The target is a bacterial transcription activator effector binding domain-containing protein from Enterococcus, possibly a single domain of it: METIRFIRLPKCKAITSGYAYNEEPFQKNGKLELFDSFWSKLDQSRVDNWYSRDYLMYGREQDAMIWYYAVPDDFDQDVSPWEVVELEGGLYACAAANAGSFKDEQQVYGEIKKYIADSERFILDERENHYDLCTVMTPSDAAEALGYSQIEIMVPVRIAEPDSLKK

The starting binder is a nanobody: EVQLVESGGGLVQPGGSLRLSCAASGFTVSSFTMAWFRQAPGKEREFVAESDRDGNTAYGASVVGRFTMSRDDSKNTVYLQMNSLRAEDTAVYYCAANFETGNSIYIEYWGQGTLVTVSS

Computed backbone of the complex, before any changes:
């Protein structure tokens, strides 16, 4: 069983791909392929970068993927055709999984959810448009040497209030 | 264009067998991790089986020993052989592929599903 970590993400600006529907696959010039190329170039030139700042989410209501890349609060570059939005941030319960293993990802996700469901101290943070995130942890050269990549699965939570604990 | 189309679902009696197929287009199944999931009414989607690029397989605890995943590269198709079926195997079965996005992240593609009903 992996150790569950609690991480706080700040409220921040992010560039977003917008929703990529299942009919827009990762093909040449597909929305997510183009976004991947865009933010990867931007990320290479940043001097304030120490950890992953791209976040992938599945929008259940839209049945579509959406990608975010966090930027500094004073960011004002033209990013057309992409958009700049605000991410709310918050507290997340997190654990790592082997990327590309459906089994491992499902198991790790289930362990996080079970931990929160059994907890008296934490509950899910069900704010509007505030869903699970994942991010790639393993740099590409390390992933090549290792033979696999790792992702962080991040489930939004909040600390239960005393009255919530009694319920 | 990437498509995954499941077929082979239907009504089967307990103890019976069924083979599901997932035909892929727009990519080569041998180049990606392929998987089967299922979802029963009112329940979360459950991992059933996966086959990685090298052909290594893994199974969910509820199906190990009863289900076998395989693929036929000449038909660009993956299969799920389901034996010793039980009522609790009743679900919509989904085929999925893990698609690598350069060096950044894996993207999952899902089929529309095929219904399996195990009933007397």
């Amino acid at each position: 069983m992996e150790t569950i970590r609690f991480i706080r993400l700040p409220k921040c600006k992010a560039i977003t791909s917008g929703y990529a529907y299942n009919e827009e696959p990762f093909q040449k010039n597909g929305k997510l392929e183009l976004f991947d190329s865009f933010w990867s170039k931007l990320d290479q030139s940043r001097v304030d970068n120490w950890y992953s700042r791209d976040y992938l989410m599945y929008g259940r209501e839209q049945d579509a993927m959406i990608w975010y890349y966090a930027v500094p609060d004073d960011f004002d570059q033209d990013v057309s055709p992409w958009e700049v939005v605000e991410l709310e941030g918050g507290l997340y319960a997190c654990a790592a999984a082997n990327a590309g293993s459906f089994k491992d990802e499902q198991q790790v996700y289930g362990e996080i959810k079970k931990y929160i469901a059994d907890s008296e101290r934490f509950i899910l943070d069900e704010r509007e448009n505030h869903y699970d995130l994942c991010t790639v942890m393993t740099p590409s050269d390390a992933a090549e040497a290792l033979g696999y990549s790792q992702i962080e699965i991040m489930v939004p939570v909040r600390i239960a209030e005393p009255d919530s604990l009694k319920k | 264009e990437v498509q995954l189309v499941e077929s082979g679902g239907g009504l089967v009696q307990p103890g019976g067998s069924l083979r599901l197929s997932c035909a892929a287009s727009g990519f080569t199944v041998s180049s990606f991790t392929m998987a089967w999931f299922r979802q029963a009414p009112g329940k979360e989607r459950e991992f059933v089986a996966e086959s990685d690029r090298d052909g290594n397989t893994a199974y969910g605890a509820s199906v190990v020993g009863r289900f076998t995943m395989s693929r036929d590269d000449s038909k660009n198709t993956v299969y799920l052989q389901m034996n010793s079926l039980r009522a609790e195997d009743t679900a919509v079965y989904y085929c999925a592929a893990n698609f690598e996005t350069g060096n950044s992240i894996y993207i999952e593609y899902w089929g529309q599903g095929t219904l399996v009903t195990v009933s007397s």

Numbering is sequential along each chain. At the site, the target's helical Phe102 lies among the nanobody's Thr33, Ala35, Phe37, Phe47 and Ala96. The CDR3 loop reaches a hydrophobic surface that includes target Phe26, Leu32, Leu56 and Trp67. All structures and effects on binding described here are computed by a model, not measured.

## Round 1: Tyr106Trp

Tyr106Trp in CDR3 is expected to hurt. The tyrosine rests against target loop residues Ala99 and Gly100, whereas the variant cannot be placed reliably. The larger indole may not fit so close to the backbone.

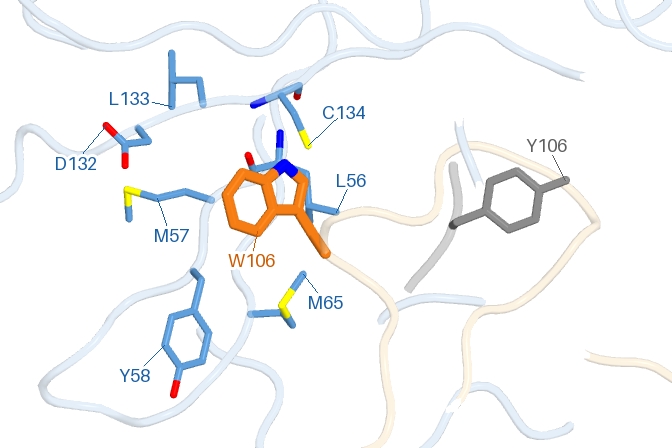
Tyr106Trp is overlaid on the earlier pose, with the old side chain gray, the new orange, and target residues including Leu56, Met65 and Cys134 blue. In every panel, a dashed line is a polar contact in that particular model; a bond that most other predictions lack is treated as absent in the text.

## Round 2: Asn103Ser + Glu108Gln

With Asn103Ser + Glu108Gln in CDR3, computed binding goes up. Asn103 only grazes target Asp36; serine hydrogen-bonds to it through backbone and side chain and meets target Trp39. Gln108 stays against target Phe102 and turns a like-charge approach to target Glu105 into a hydrogen bond. Either change could explain the gain, and both enter the baseline, the best design so far.

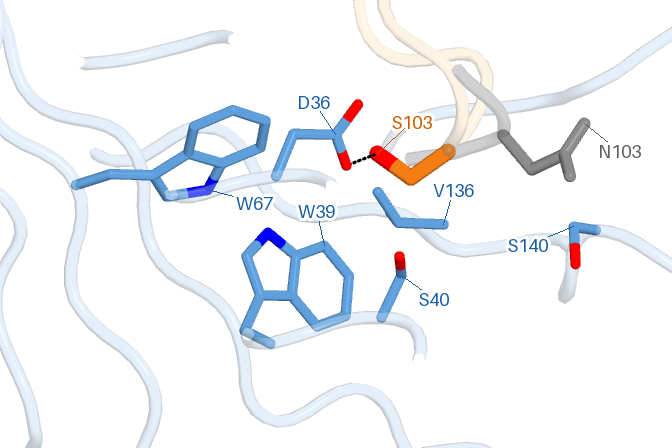
Asn103Ser is shown with target Asp36, Trp39 and Ser40.

## Round 3: Ile107Leu

Ile107Leu makes the modelled interaction weaker. This CDR3 side chain trades target Pro25, Leu32 and Leu56 for Met65, and the nanobody shifts, losing the bond from its Gly102 backbone to target Asp36. Hydrophobicity is conserved, so branching probably matters.

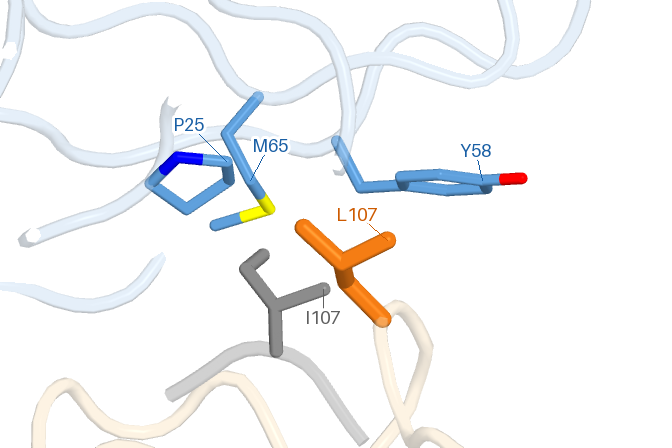
Ile107Leu appears near target Pro25, Tyr58 and Met65, with the old binder overlaid on the new pose.

## Round 4: Tyr106Ile

Tyr106Ile is computed to be strongly unfavorable. No dependable pose remains once the ring lying on target Ala99 and Gly100 is replaced. With tryptophan also disfavored, the position seems to need tyrosine's particular shape or its hydroxyl.

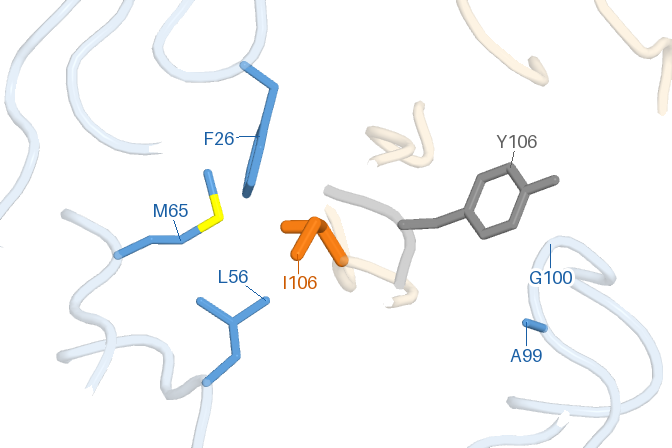
Tyr106Ile is shown with target Phe26, Ala99 and Gly100.

## Round 5: Ala96Ser + Ser104Val

The Ala96Ser + Ser104Val variant is expected to be a much weaker binder, and its placement is uncertain. In the baseline CDR3, Ala96 contacts target Phe102 and Ser104 skims target Ala99 and Ser149. A hydroxyl beside the phenyl ring or a branched residue in the loop could be responsible.

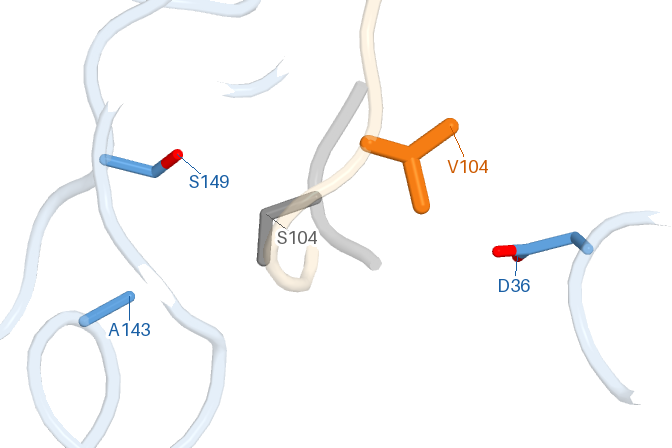
Ser104Val is overlaid on the earlier pose near target Asp36, Ala143 and Ser149.

## Round 6: Ile105Val + Tyr106Trp

Computed binding goes down sharply with Ile105Val + Tyr106Trp, and no clear binding mode emerges. Ile105 spans target Leu56, Trp67 and Cys134 through Val136, a surface valine may fill less well. However, tryptophan is already disfavored alone, so valine's share is unknown.

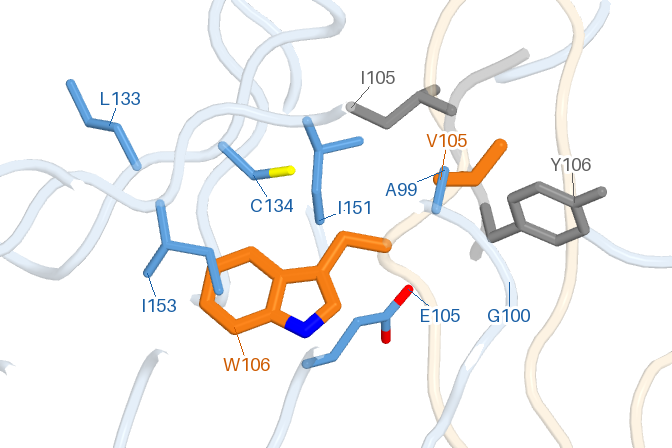
Ile105Val + Tyr106Trp is shown with target Ala99, Gly100, Cys134 and Ile151.

## Round 7: Ser104Gly

Ser104Gly is expected to help and joins the baseline. Like serine, glycine only brushes target Ala99 and Ser149, now also Val136, so contacts explain little. Its backbone freedom may let CDR3 settle with less strain.

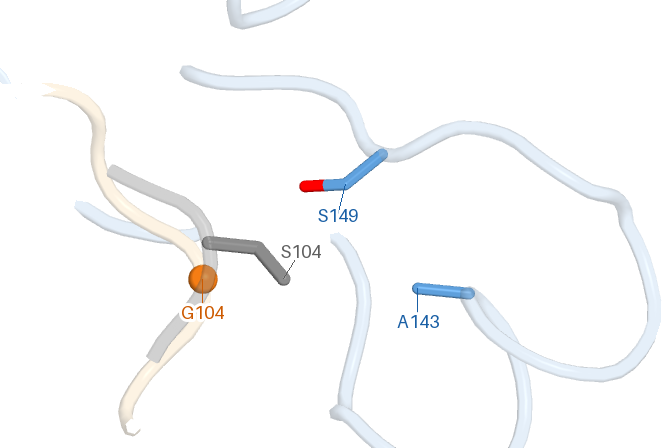
Ser104Gly is shown beside target Ala143 and Ser149.

## Round 8: Glu50Leu + Tyr109Val

With Glu50Leu + Tyr109Val, the modelled interaction gets much weaker and the pose becomes unreliable. Glu50 in CDR2 hydrogen-bonds to target Ser101 and the backbone of Phe102 and Lys103, which leucine's side chain cannot do. Valine removes a CDR3 ring that contacts target Asn22 and Phe26. Either loss could matter.

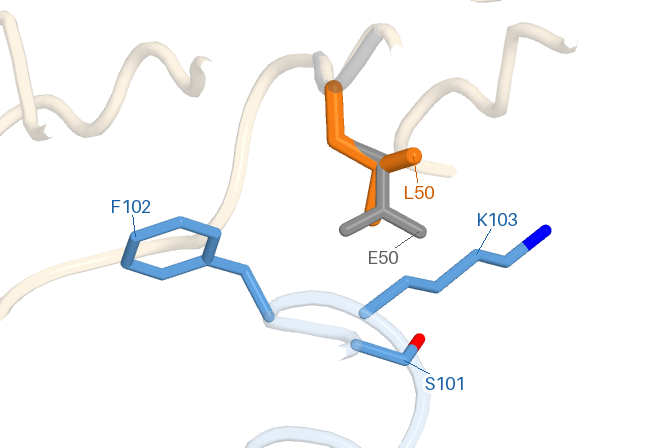
Glu50Leu is overlaid on the earlier pose beside target Ser101, Phe102 and Lys103.

## Round 9: Asn98Gln

Asn98Gln in CDR3 is computed to be unfavorable. Glutamine still touches target Gly100 and Phe102 but loses the hydrogen bond to the Gly100 backbone. The extra methylene probably carries the amide out of position.

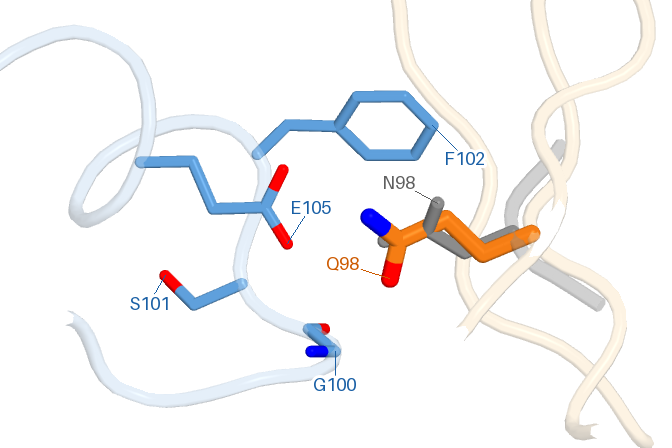
Asn98Gln is shown with target Gly100, Phe102 and Glu105.

## Round 10: Ile107Leu

Ile107Leu, repeated on the baseline containing Gly104, leaves computed binding about level and is not kept. Leucine retains target Leu32 but gives up Pro25 and Phe26. The contrast with round 3 suggests that its cost depends on the surrounding loop.

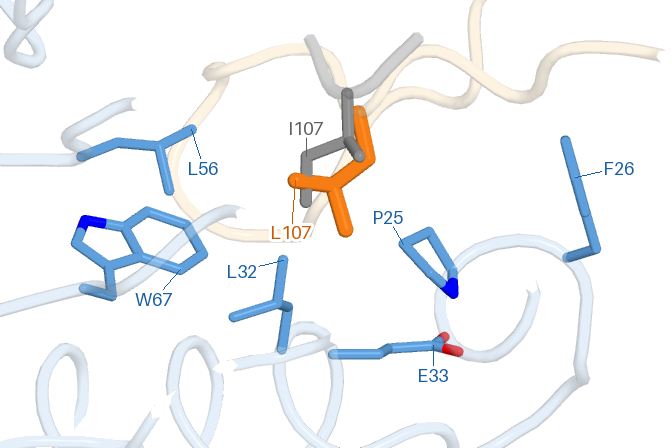
Ile107Leu appears among target Pro25, Phe26 and Leu32.

## Round 11: Ala35Tyr

Ala35Tyr in CDR1 is expected to hurt greatly. Alanine's methyl sits against target Phe102, and with tyrosine the model finds no convincing arrangement. The new ring likely occupies space that the target's ring needs.

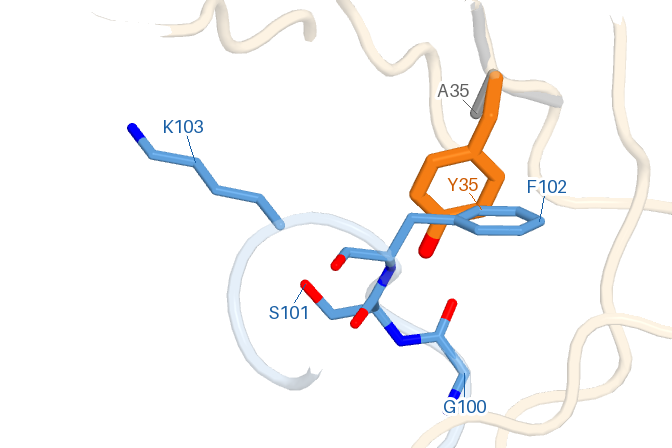
Ala35Tyr is overlaid on the earlier pose near target Gly100 through Lys103.

## Round 12: Gly102Ser

Gly102Ser in CDR3 makes the modelled interaction much stronger and is carried forward. The backbone bond to target Asp36 persists, and the new hydroxyl bonds to it too. Binder Ser103 switches from Asp36 to target Asp54, while binder Val2 gains contact with target Pro25 and a backbone bond to Gln27. The benefit plausibly comes from this wider network.

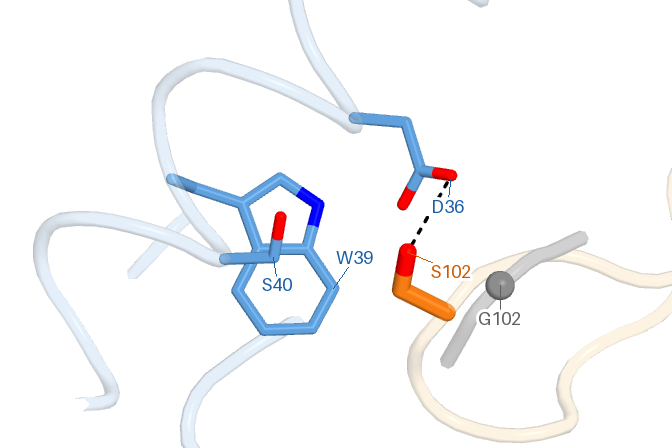
Gly102Ser is shown with target Asp36, Trp39 and Ser40.

## Round 13: Glu100Ile

Glu100Ile in CDR3 sends computed binding steeply down, leaving the pose unresolved. Glutamate has only glancing contact with target Phe26, so direct contacts do not explain the loss.

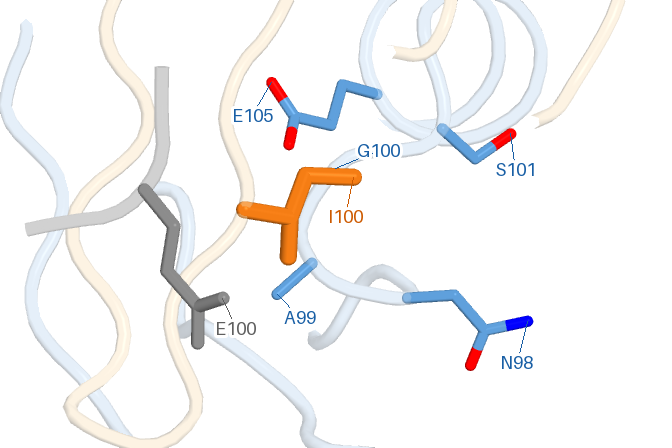
Glu100Ile is overlaid on the earlier pose with target Ala99, Gly100 and Glu105.

## Round 14: Tyr59Phe + Asn98Asp

Tyr59Phe + Asn98Asp is computed to be highly unfavorable. Position 59 in CDR2 keeps its backbone bond to target Lys103. Asp98 loses the bond to target Gly100 and puts negative charge near target Glu105. That makes aspartate the likelier cause, although neither change is tested alone.

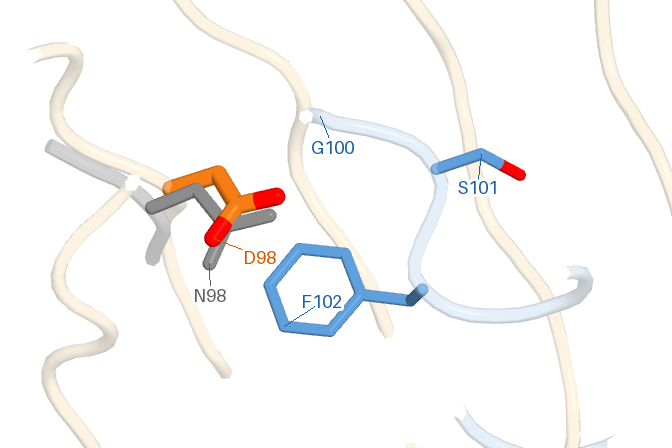
Asn98Asp is shown beside target Gly100, Ser101 and Phe102.

## Round 15: Phe99Ile

The Phe99Ile variant is expected to be a far weaker binder. The CDR3 phenylalanine lies against target Phe26, whereas isoleucine finds no lasting partner. Bonds to target Gln27 and Asp54 also disappear, suggesting that the aromatic pairing helps position the nanobody.

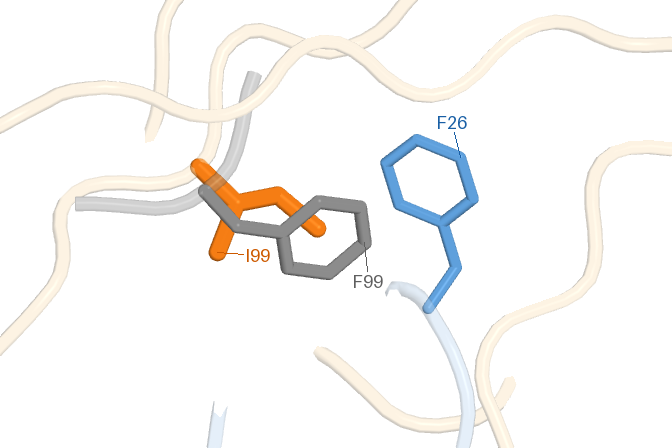
Phe99Ile is shown with target Phe26.

## Round 16: Ser102Lys + Ser103Met

With Ser102Lys + Ser103Met, computed binding goes down. Lys102 keeps the backbone bond to target Asp36 and lies along Ser37 and Ser40, but forms no salt bridge. Met103 contacts target Trp39 and Ser40. The added packing apparently fails to repay the lost hydroxyl bonds to target Asp36 and Asp54.

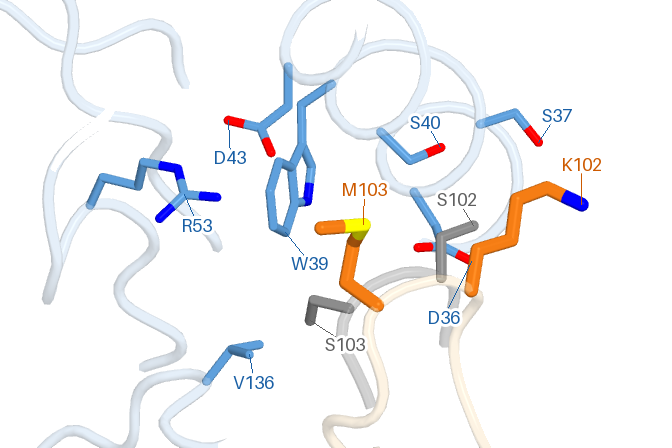
Ser102Lys + Ser103Met appears with target Asp36, Ser37, Trp39 and Ser40.

## Round 17: Glu100Ser

Glu100Ser is expected to hurt severely. The faint contact with target Phe26 fades, and bonds elsewhere to target Gln27 and Asp54 are lost. Since hydrophobic and polar replacements both fare badly, glutamate may act indirectly, perhaps by shaping CDR3.

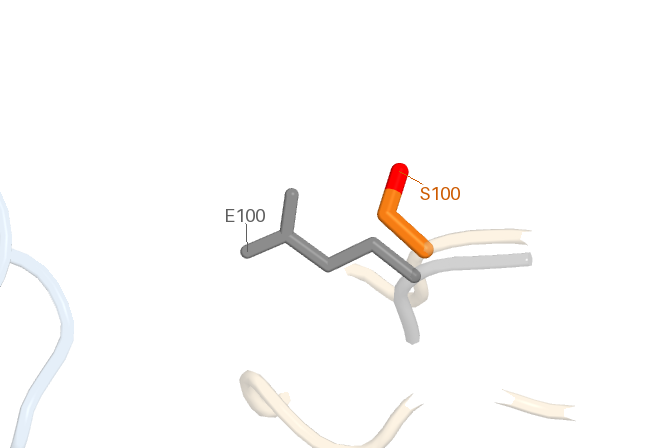
Glu100Ser is shown with no target residue close enough to draw.

## The resulting design

The best design comes from round 12 and carries Gly102Ser + Asn103Ser + Ser104Gly + Glu108Gln. It is expected to be a much stronger binder than the starting nanobody, and its interface is predicted with confidence.

Its sequence is: EVQLVESGGGLVQPGGSLRLSCAASGFTVSSFTMAWFRQAPGKEREFVAESDRDGNTAYGASVVGRFTMSRDDSKNTVYLQMNSLRAEDTAVYYCAANFETSSGIYIQYWGQGTLVTVSS

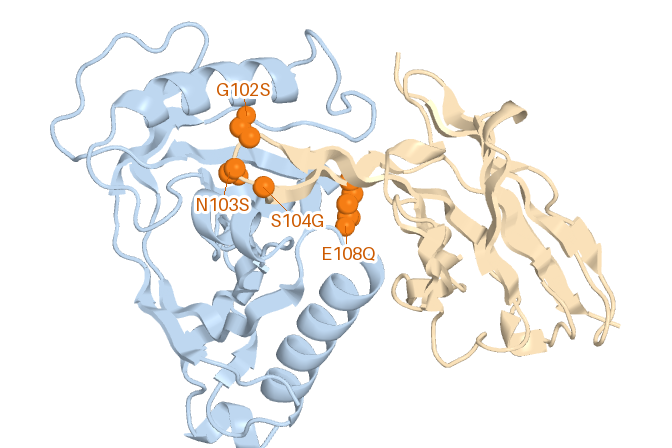
The final complex shows the target in pale blue and the binder in pale orange, with changed side chains as orange spheres.

## What the target wants

The predictions favor a pocket for target Phe102, with small Ala35 and Ala96 beside aromatic Phe37 and Phe47. At its edge, binder Glu50 and Asn98 supply hydrogen bonds to the target backbone. In CDR3, they favor phenylalanine at 99 against target Phe26, tyrosine at 106 against target Ala99 and Gly100, and isoleucines at 105 and 107 on the hydrophobic surface.

Near the target's acidic residues, neutral polar side chains are preferred: serines at 102 and 103 for target Asp36 and Asp54, and glutamine at 108, although its bond to target Glu105 is absent from the final model. Glycine at 104 and glutamate at 100 are favored despite scant contact. The predictions argue against bulk at 35, a longer amide at 98, negative charge near target Glu105, and exchanging the serine pair for long side chains.